# Designing a minibinder against a ubiquinol-cytochrome c chaperone domain-containing protein

Target sequence: MDEKYLYIYNNLINYTRNKDLYKSLNRDDNFADRLTLFLLHFSFFLKNYKNEENKIILQEIYDFNFRQLELSIREIGYGDQSINKKMKDYINLFHSMVSEIHFWDNLNKSEKLKKFSIFLSDFNNIEDLLDYFEDFNEKLSKKTLNSFLKSVSNP

Starting binder sequence: SFADSGFGRVLYKHILKKIDDPDFDADDLKSYLENYAEGLDDYFGDDDSAFYADGLEEADRAVRIIEKIIDAIDNGEVDDLKEIAERLFNQ

Predicted structure:
């Protein structure tokens, strides 16, 4: 069922189209910046919805999202050899983000800013990004995965 | 090197940032590393989780490095932690 997974992927991607996310860069944003923010949104998504009940559907979402990212990287013109290495690097970056985010709700602001300064090292003022992701995390925490899926499938 | 990988780069930078903090506390670093390893086990430590097949080798390497740094803290090697971390991540 590709249509459901495409709606989820597009919903997560659409968050990264918010121009305000990039205002603290000292340069123009690029694909890697958008990908980093996508992976960070996806890590909060996984943190909020991972449990035994959701395990199968989250695996399908994970597989679909990384397949779509690979297609996007191919579209910007990287060669096949480079794509495999980049995909491995991005998957591993995502897994590191998920591990760092696991106890997010137990962290104080200083600890959260420290993590964001590493993830978003090219961004100058990360407090606005922290406020944004705190709001995003809160919105996710108020829904179940089923409620989220209904909201993106029936806009 | 592992320090340059997608997995190791983030972990390594966080460890160095804690060690270089003027208020550095080895017990705080130990707690961070224990929590990091717990997160890895929750998401990646189960063979039934097909999620993470491509990342299992890197996650296992991260756990081994974490265990060695925790051992160094437990053995009182606190003044050497930065050199130890640099060696482990750059092998």
């Amino acid at each position: 069922m590709d249509e459901k997974y495409l709606y989820i992927y597009n919903n997560l991607i659409n968050y990264t189209r918010n121009k305000d996310l990039y205002k603290s860069l000292n340069r123009d944003d690029n694909f890697a910046d958008r990908l980093t923010l996508f992976l960070l949104h996806f890590s909060f998504f996984l943190k909020n919805y991972k449990n035994e009940e959701n395990k199968i559907i989250l695996q399908e979402i994970y597989d679909f999202n990384f397949r779509q990212l690979e297609l996007s990287i191919r579209e910007i013109g990287y060669g096949d050899q480079s794509i495999n290495k980049k995909m491995k690097d991005y998957i591993n970056l995502f897994h590191s983000m998920v591990s760092e985010i696991h106890f997010w709700d137990n962290l104080n602001k200083s600890e959260k800013l420290k993590k964001f300064s590493i993830f978003l090292s090219d961004f100058n003022n990360i407090e606005d990004l922290l406020d944004y992701f705190e709001d995003f995390n809160e919105k996710l925490s108020k829904k179940t995965l089923n409620s989220f899926l209904k909201s993106v499938s029936n806009p | 090197s592992f320090a340059d990988s997608g997995f190791g780069r983030v972990l390594y930078k966080h460890i160095l940032k804690k060690i270089d903090d003027p208020d550095f506390d080895a017990d705080d670093l130990k707690s961070y590393l224990e929590n990091y390893a717990e997160g890895l086990d929750d998401y990646f430590g189960d063979d039934d989780s097909a999620f993470y097949a491509d990342g299992l080798e890197e996650a296992d390497r991260a756990v081994r490095i974490i265990e060695k740094i925790i051992d160094a803290i437990d053995n009182g090697e606190v003044d050497d932690l930065k050199e130890i971390a640099e060696r482990l991540f750059n092998q």

The target is a ubiquinol-cytochrome c chaperone domain-containing protein from Pseudomonadota, and the sequence shown may be only one domain of it. The binder has 91 residues. All structures and outcomes here are computed predictions, not measurements, and real binding may differ.

The site is mostly helical. In the starting design, binder helix 1 runs from target N92 and H95 toward K114, I118 and F119. Binder helix 2 lies along target S99, E100, H102 and F103, and the loop after it reaches target L58, Q59 and Y62. Each design is made from, and compared with, the current lead, meaning the best design so far.

## Design 1: Y36R

Q: What happens when the starting binder receives Y36R in helix 2?

A: It is predicted to bind better and becomes the current lead. The tyrosine hydrogen-bonds to target S96 and rests against S99 and E100. Arginine stays against the same residues, hydrogen-bonds to target S99 and the S96 backbone, and forms a salt bridge with E100. Binder G6 and R9 also pick up polar contacts with target D89. The gain could come from pairing opposite charges or from removing a bulky ring from a polar patch.

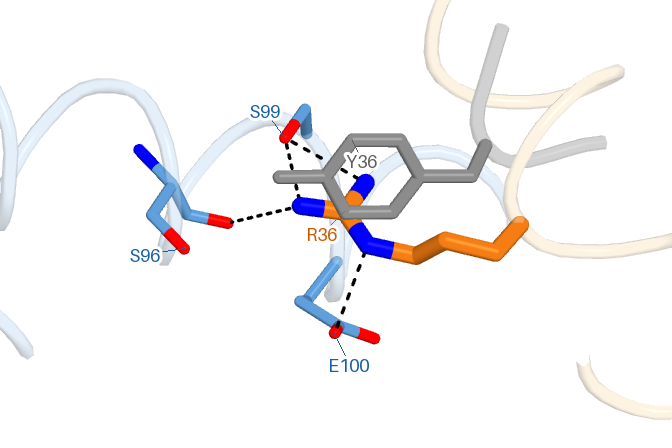
Y36R beside target S96, S99 and E100, with the old side chain gray, the new one orange and target residues blue. Each close-up shows one of several predicted models, with close polar atoms joined by dashes; the text goes by what most predictions agree on, which may be fewer bonds.

## Design 2: Y43W

Q: How does Y43W, farther along binder helix 2, fare?

A: Computed binding goes up, and the substitution is kept. The tyrosine hydrogen-bonds to target H95 and contacts V98, S99 and H102. Tryptophan hydrogen-bonds to target H102 instead, keeps the other contacts and extends to L46, K47 and K50. Its larger ring probably fills the space between these target segments more fully. The contacts of binder G6 and R9 with target D89 disappear.

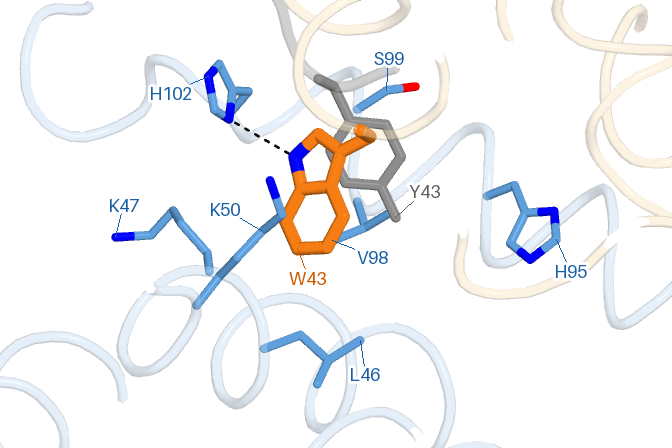
Y43W with target L46, K47, K50, H95, V98, S99 and H102.

## Design 3: S5N and H14L

Q: What comes of combining S5N, in the binder's opening loop, with H14L in helix 1?

A: The pair ranks higher, and both are carried forward. Binder S5 has no steady contact, and N5 only grazes target D89 and N92. Binder H14 hydrogen-bonds to target E111 and lies against K114, K115 and I118. Leucine gives up that bond, keeps the packing and adds target E100. It plausibly suits a surface formed by isoleucine and the carbon stems of charged side chains, though this design alone cannot divide the credit.

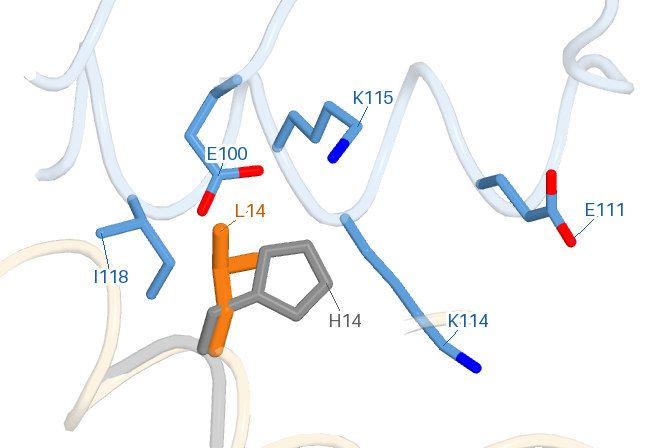
H14L with target E100, E111, K114, K115 and I118.

## Design 4: L14E

Q: What does L14E in binder helix 1 do?

A: The design is predicted to bind far worse and is dropped. Of leucine's packing partners, glutamate keeps only target I118, and it brings a negative charge close to target E100. The salt bridge from binder D21 to target K114 is also lost. Repulsion and lost packing probably both contribute.

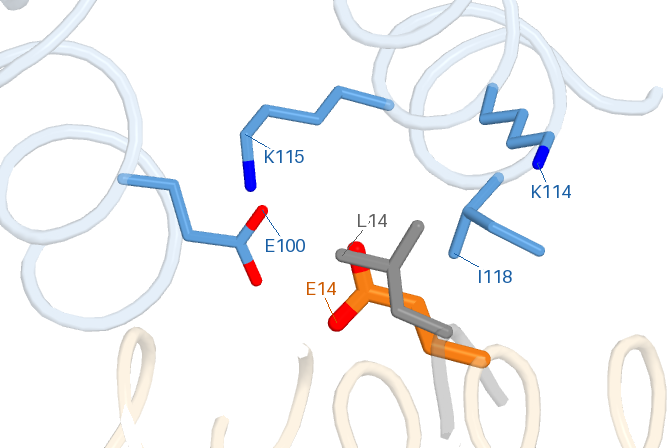
L14E with target E100, K114, K115 and I118.

## Design 5: L14G

Q: How does L14G compare with the current lead?

A: It ranks far lower, so leucine stays. Without a side chain, the position loses its packing against target E100, K114 and K115 and only brushes I118. A large loss here therefore does not require a charge clash. The empty space is a likely cause, and glycine may also destabilize the helix.

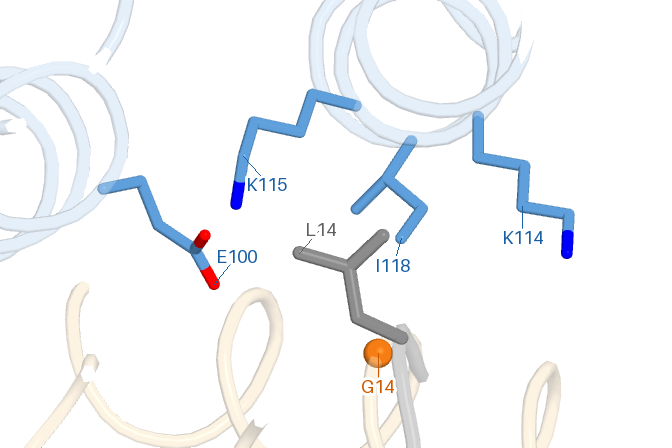
L14G with target E100, K114, K115 and I118.

## Design 6: K17L

Q: What is the effect of K17L, a turn farther along binder helix 1?

A: Computed binding is about the same, and the substitution is not adopted. Lysine lies against target K114, while leucine touches both K114 and I118. The added nonpolar contact brings no evident benefit.

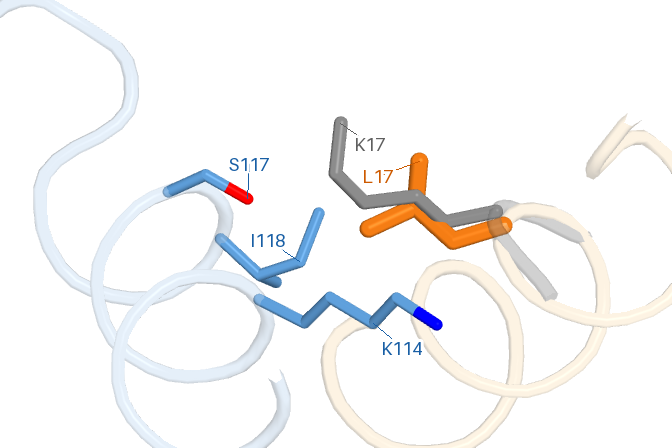
K17L with target K114, S117 and I118.

## Design 7: D4G

Q: How does the binder respond to D4G in its opening loop?

A: The substitution is predicted to be harmless but offers no gain, so the current lead stands. Aspartate only skims target D89, and glycine has no steady partner. Elsewhere, binder K18 gains a salt bridge with target E111, and binder F51 loses its backbone hydrogen bond to target Q59. Position 4 appears peripheral.

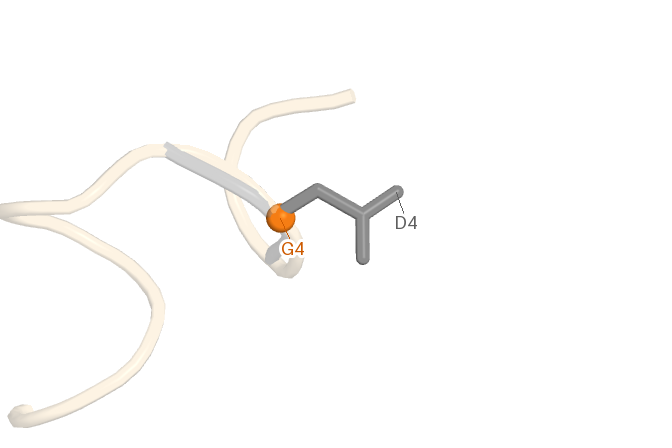
D4G, with no target residue close enough to be drawn.

## Design 8: R36V

Q: What follows from R36V in binder helix 2?

A: The design ranks about level with the current lead, which keeps arginine. Valine makes only glancing contact with target S99 and E100, giving up the hydrogen bond and salt bridge. Meanwhile binder L40 settles against target S99, and binder K18 pairs with target E111, which may compensate. Arginine's polar bonds look dispensable here, so the gain in design 1 may owe something to removing tyrosine.

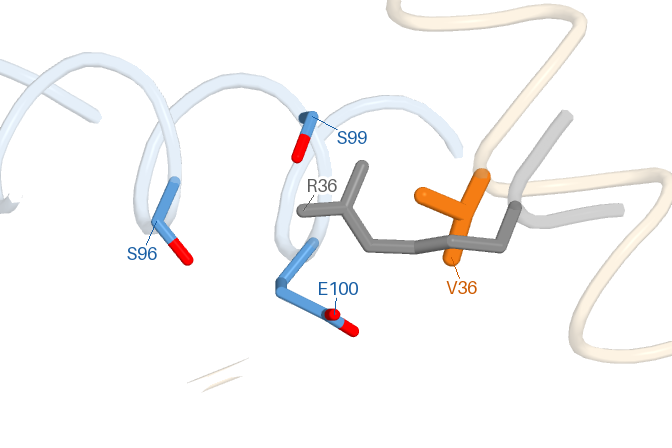
R36V with target S96, S99 and E100.

## Design 9: K17S and W43F

Q: How do K17S in binder helix 1 and W43F in helix 2 perform together?

A: Computed binding goes down sharply, and neither is kept. Serine retains just a faint contact with target K114. Phenylalanine still meets target K50, V98 and H102, but loses L46, K47, S99 and the hydrogen bond to H102. Binder Y32 and E38 also lose their packing against target E100 and F103, respectively. Design 2 makes the smaller ring a plausible cause, but a cost from K17S cannot be separated out.

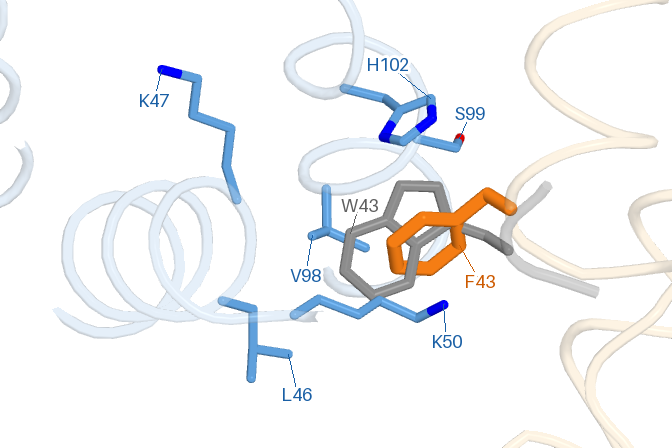
W43F with target L46, K47, K50, V98, S99 and H102.

## Design 10: K18Y

Q: What does K18Y in binder helix 1 do?

A: It outperforms the current lead in silico and takes its place. Binder K18 holds a positive charge close to target K114, whereas tyrosine rests against that residue. The likely benefit is that a neutral ring, able to lie along a lysine's carbon chain, replaces a repulsion. Elsewhere, binder D28 no longer sits near the like charge of target E111, and binder D46 loses a salt bridge with target K55.

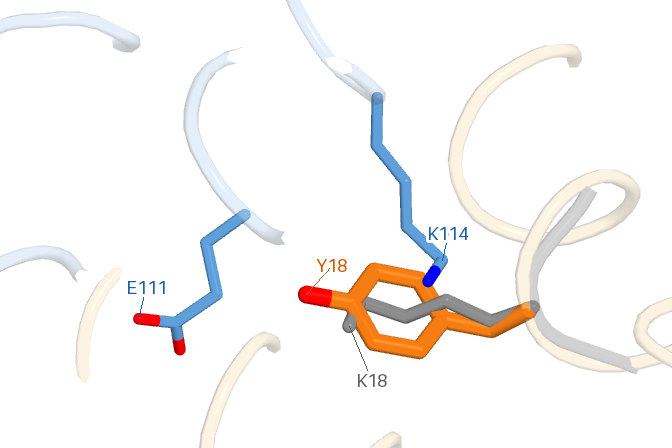
K18Y with target E111 and K114.

## Design 11: L14H

Q: What happens when L14H restores the binder's original residue at this position?

A: The reversal is predicted to be harmful and is discarded. Histidine contacts target E100, K115 and I118 but not K114, and binder V10 loses touch with target I118. New hydrogen bonds from binder Y52 and D54 to target K50 and Y62, respectively, do not rescue the design. Because N5 remains, this comparison isolates position 14 and supports a contribution from leucine in design 3.

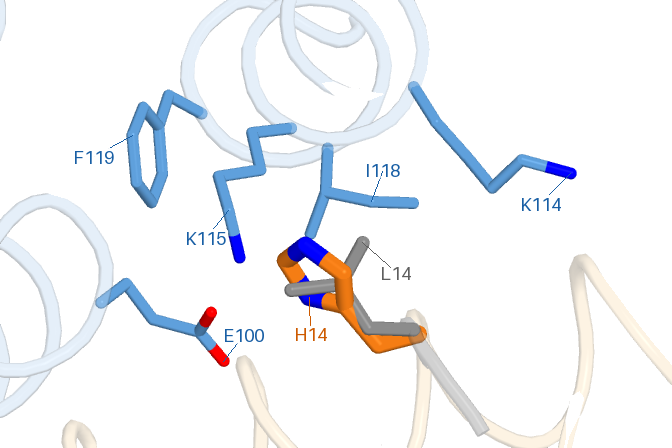
L14H with target E100, K114, K115, I118 and F119.

## Design 12: K17L and G39A

Q: How does K17L fare alongside G39A in binder helix 2?

A: The ranking hardly moves, and the current lead stays. Leucine again adds target I118 to the contact with K114. Binder G39 lightly touches target S99, H102 and F103, while alanine sits more firmly against H102 and F103. Alanine also generally favors helices, so the contacts do not explain the lack of a gain.

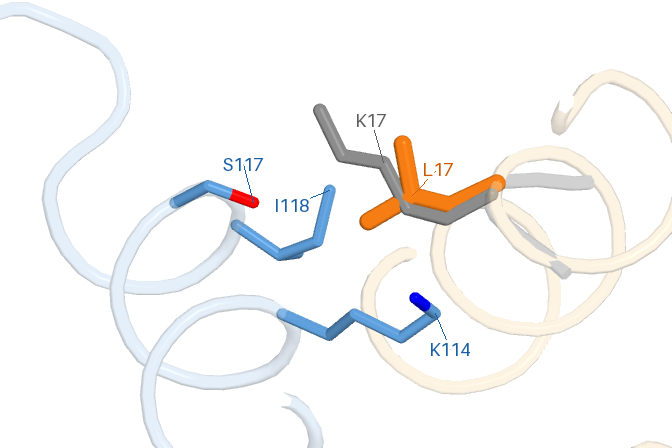
K17L with target K114, S117 and I118.

## Design 13: K17L

Q: What does K17L do alone, now that the binder carries Y18?

A: It is predicted to be neutral and is not carried forward. As before, lysine meets target K114 and leucine also reaches I118. This suggests that design 12 combines two roughly neutral substitutions, with no gain hidden by a loss.

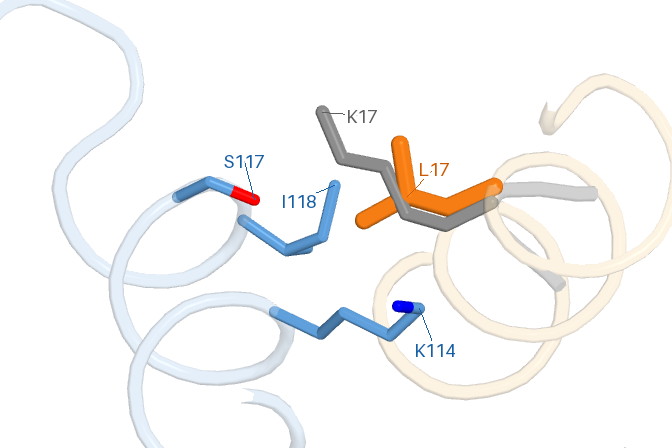
K17L beside target K114, S117 and I118.

## Design 14: Y52K

Q: What is the result of Y52K, in the loop after binder helix 2?

A: Computed binding is essentially unchanged, and tyrosine is retained. Its ring lies against target L46 and Y62. Lysine trades those contacts for a backbone hydrogen bond with target Q59, while binder L40 gains contact with target S99. The loop seems to tolerate either arrangement.

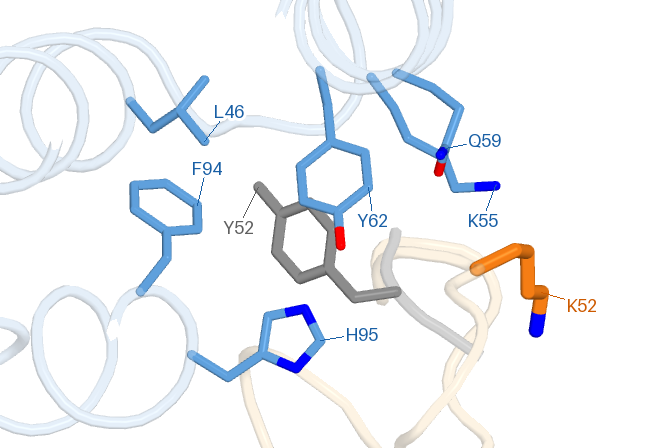
Y52K with target L46, K55, Q59, Y62, F94 and H95.

## Design 15: L14F

Q: How does L14F in binder helix 1 compare with the current lead?

A: It underperforms in silico, so leucine remains. Phenylalanine keeps target E100, K115 and I118 and reaches F119, but loses K114. Binder V10 also loses its contact with target I118. Histidine causes these same losses, which suggests that a rigid ring fits less well than a branched aliphatic chain.

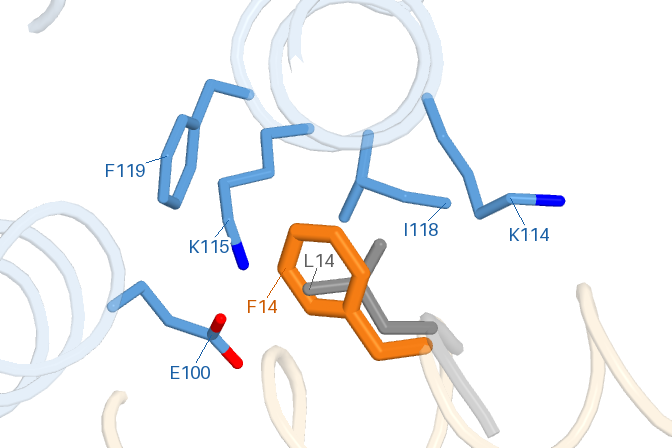
L14F with target E100, K114, K115, I118 and F119.

## The final design

The best design overall is design 10, carrying S5N, H14L, K18Y, Y36R and Y43W. It is predicted to bind far better than the starting binder, and its interface is modelled with confidence.

Final sequence: SFADNGFGRVLYKLILKYIDDPDFDADDLKSYLENRAEGLDDWFGDDDSAFYADGLEEADRAVRIIEKIIDAIDNGEVDDLKEIAERLFNQ

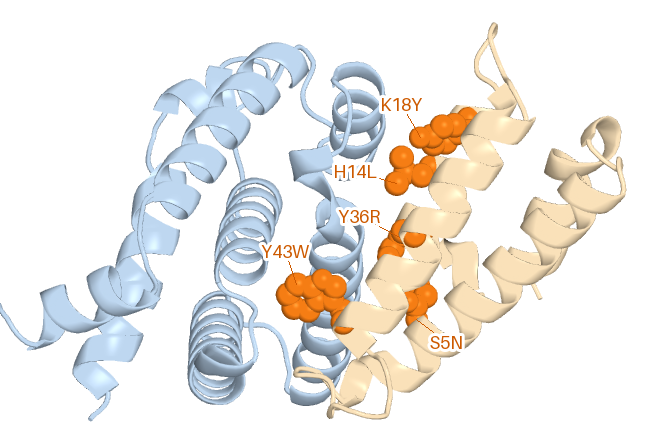
The whole final complex, with the target pale blue, the binder pale orange and side chains that differ from the start as orange spheres.

## What this target wants from a binder

The predictions favor leucine at binder position 14, against target E100, K114, K115 and I118. At binder position 43 they favor tryptophan, which spans from target L46 to V98 and hydrogen-bonds to H102. At binder position 18, tyrosine suits the neighboring target K114 better than lysine does. Binder position 36 does better with arginine than tyrosine, though valine serves about as well as arginine in a later design.

The modelled interface also includes binder F7 and F44 against target H95, binder V10 against target I118 and F119, and binder F51 against target L58 and Q59. Binder D21 pairs with target K114, and binder Y32 hydrogen-bonds to target E100. These binder positions are not varied, so their preferences remain open. D4G, K17L, G39A and Y52K appear to matter little.

The predictions argue most strongly against glutamate or glycine at binder position 14 and against combining K17S with W43F. They also disfavor histidine or phenylalanine at position 14, where a medium-sized, branched nonpolar side chain is the best fit among those tried.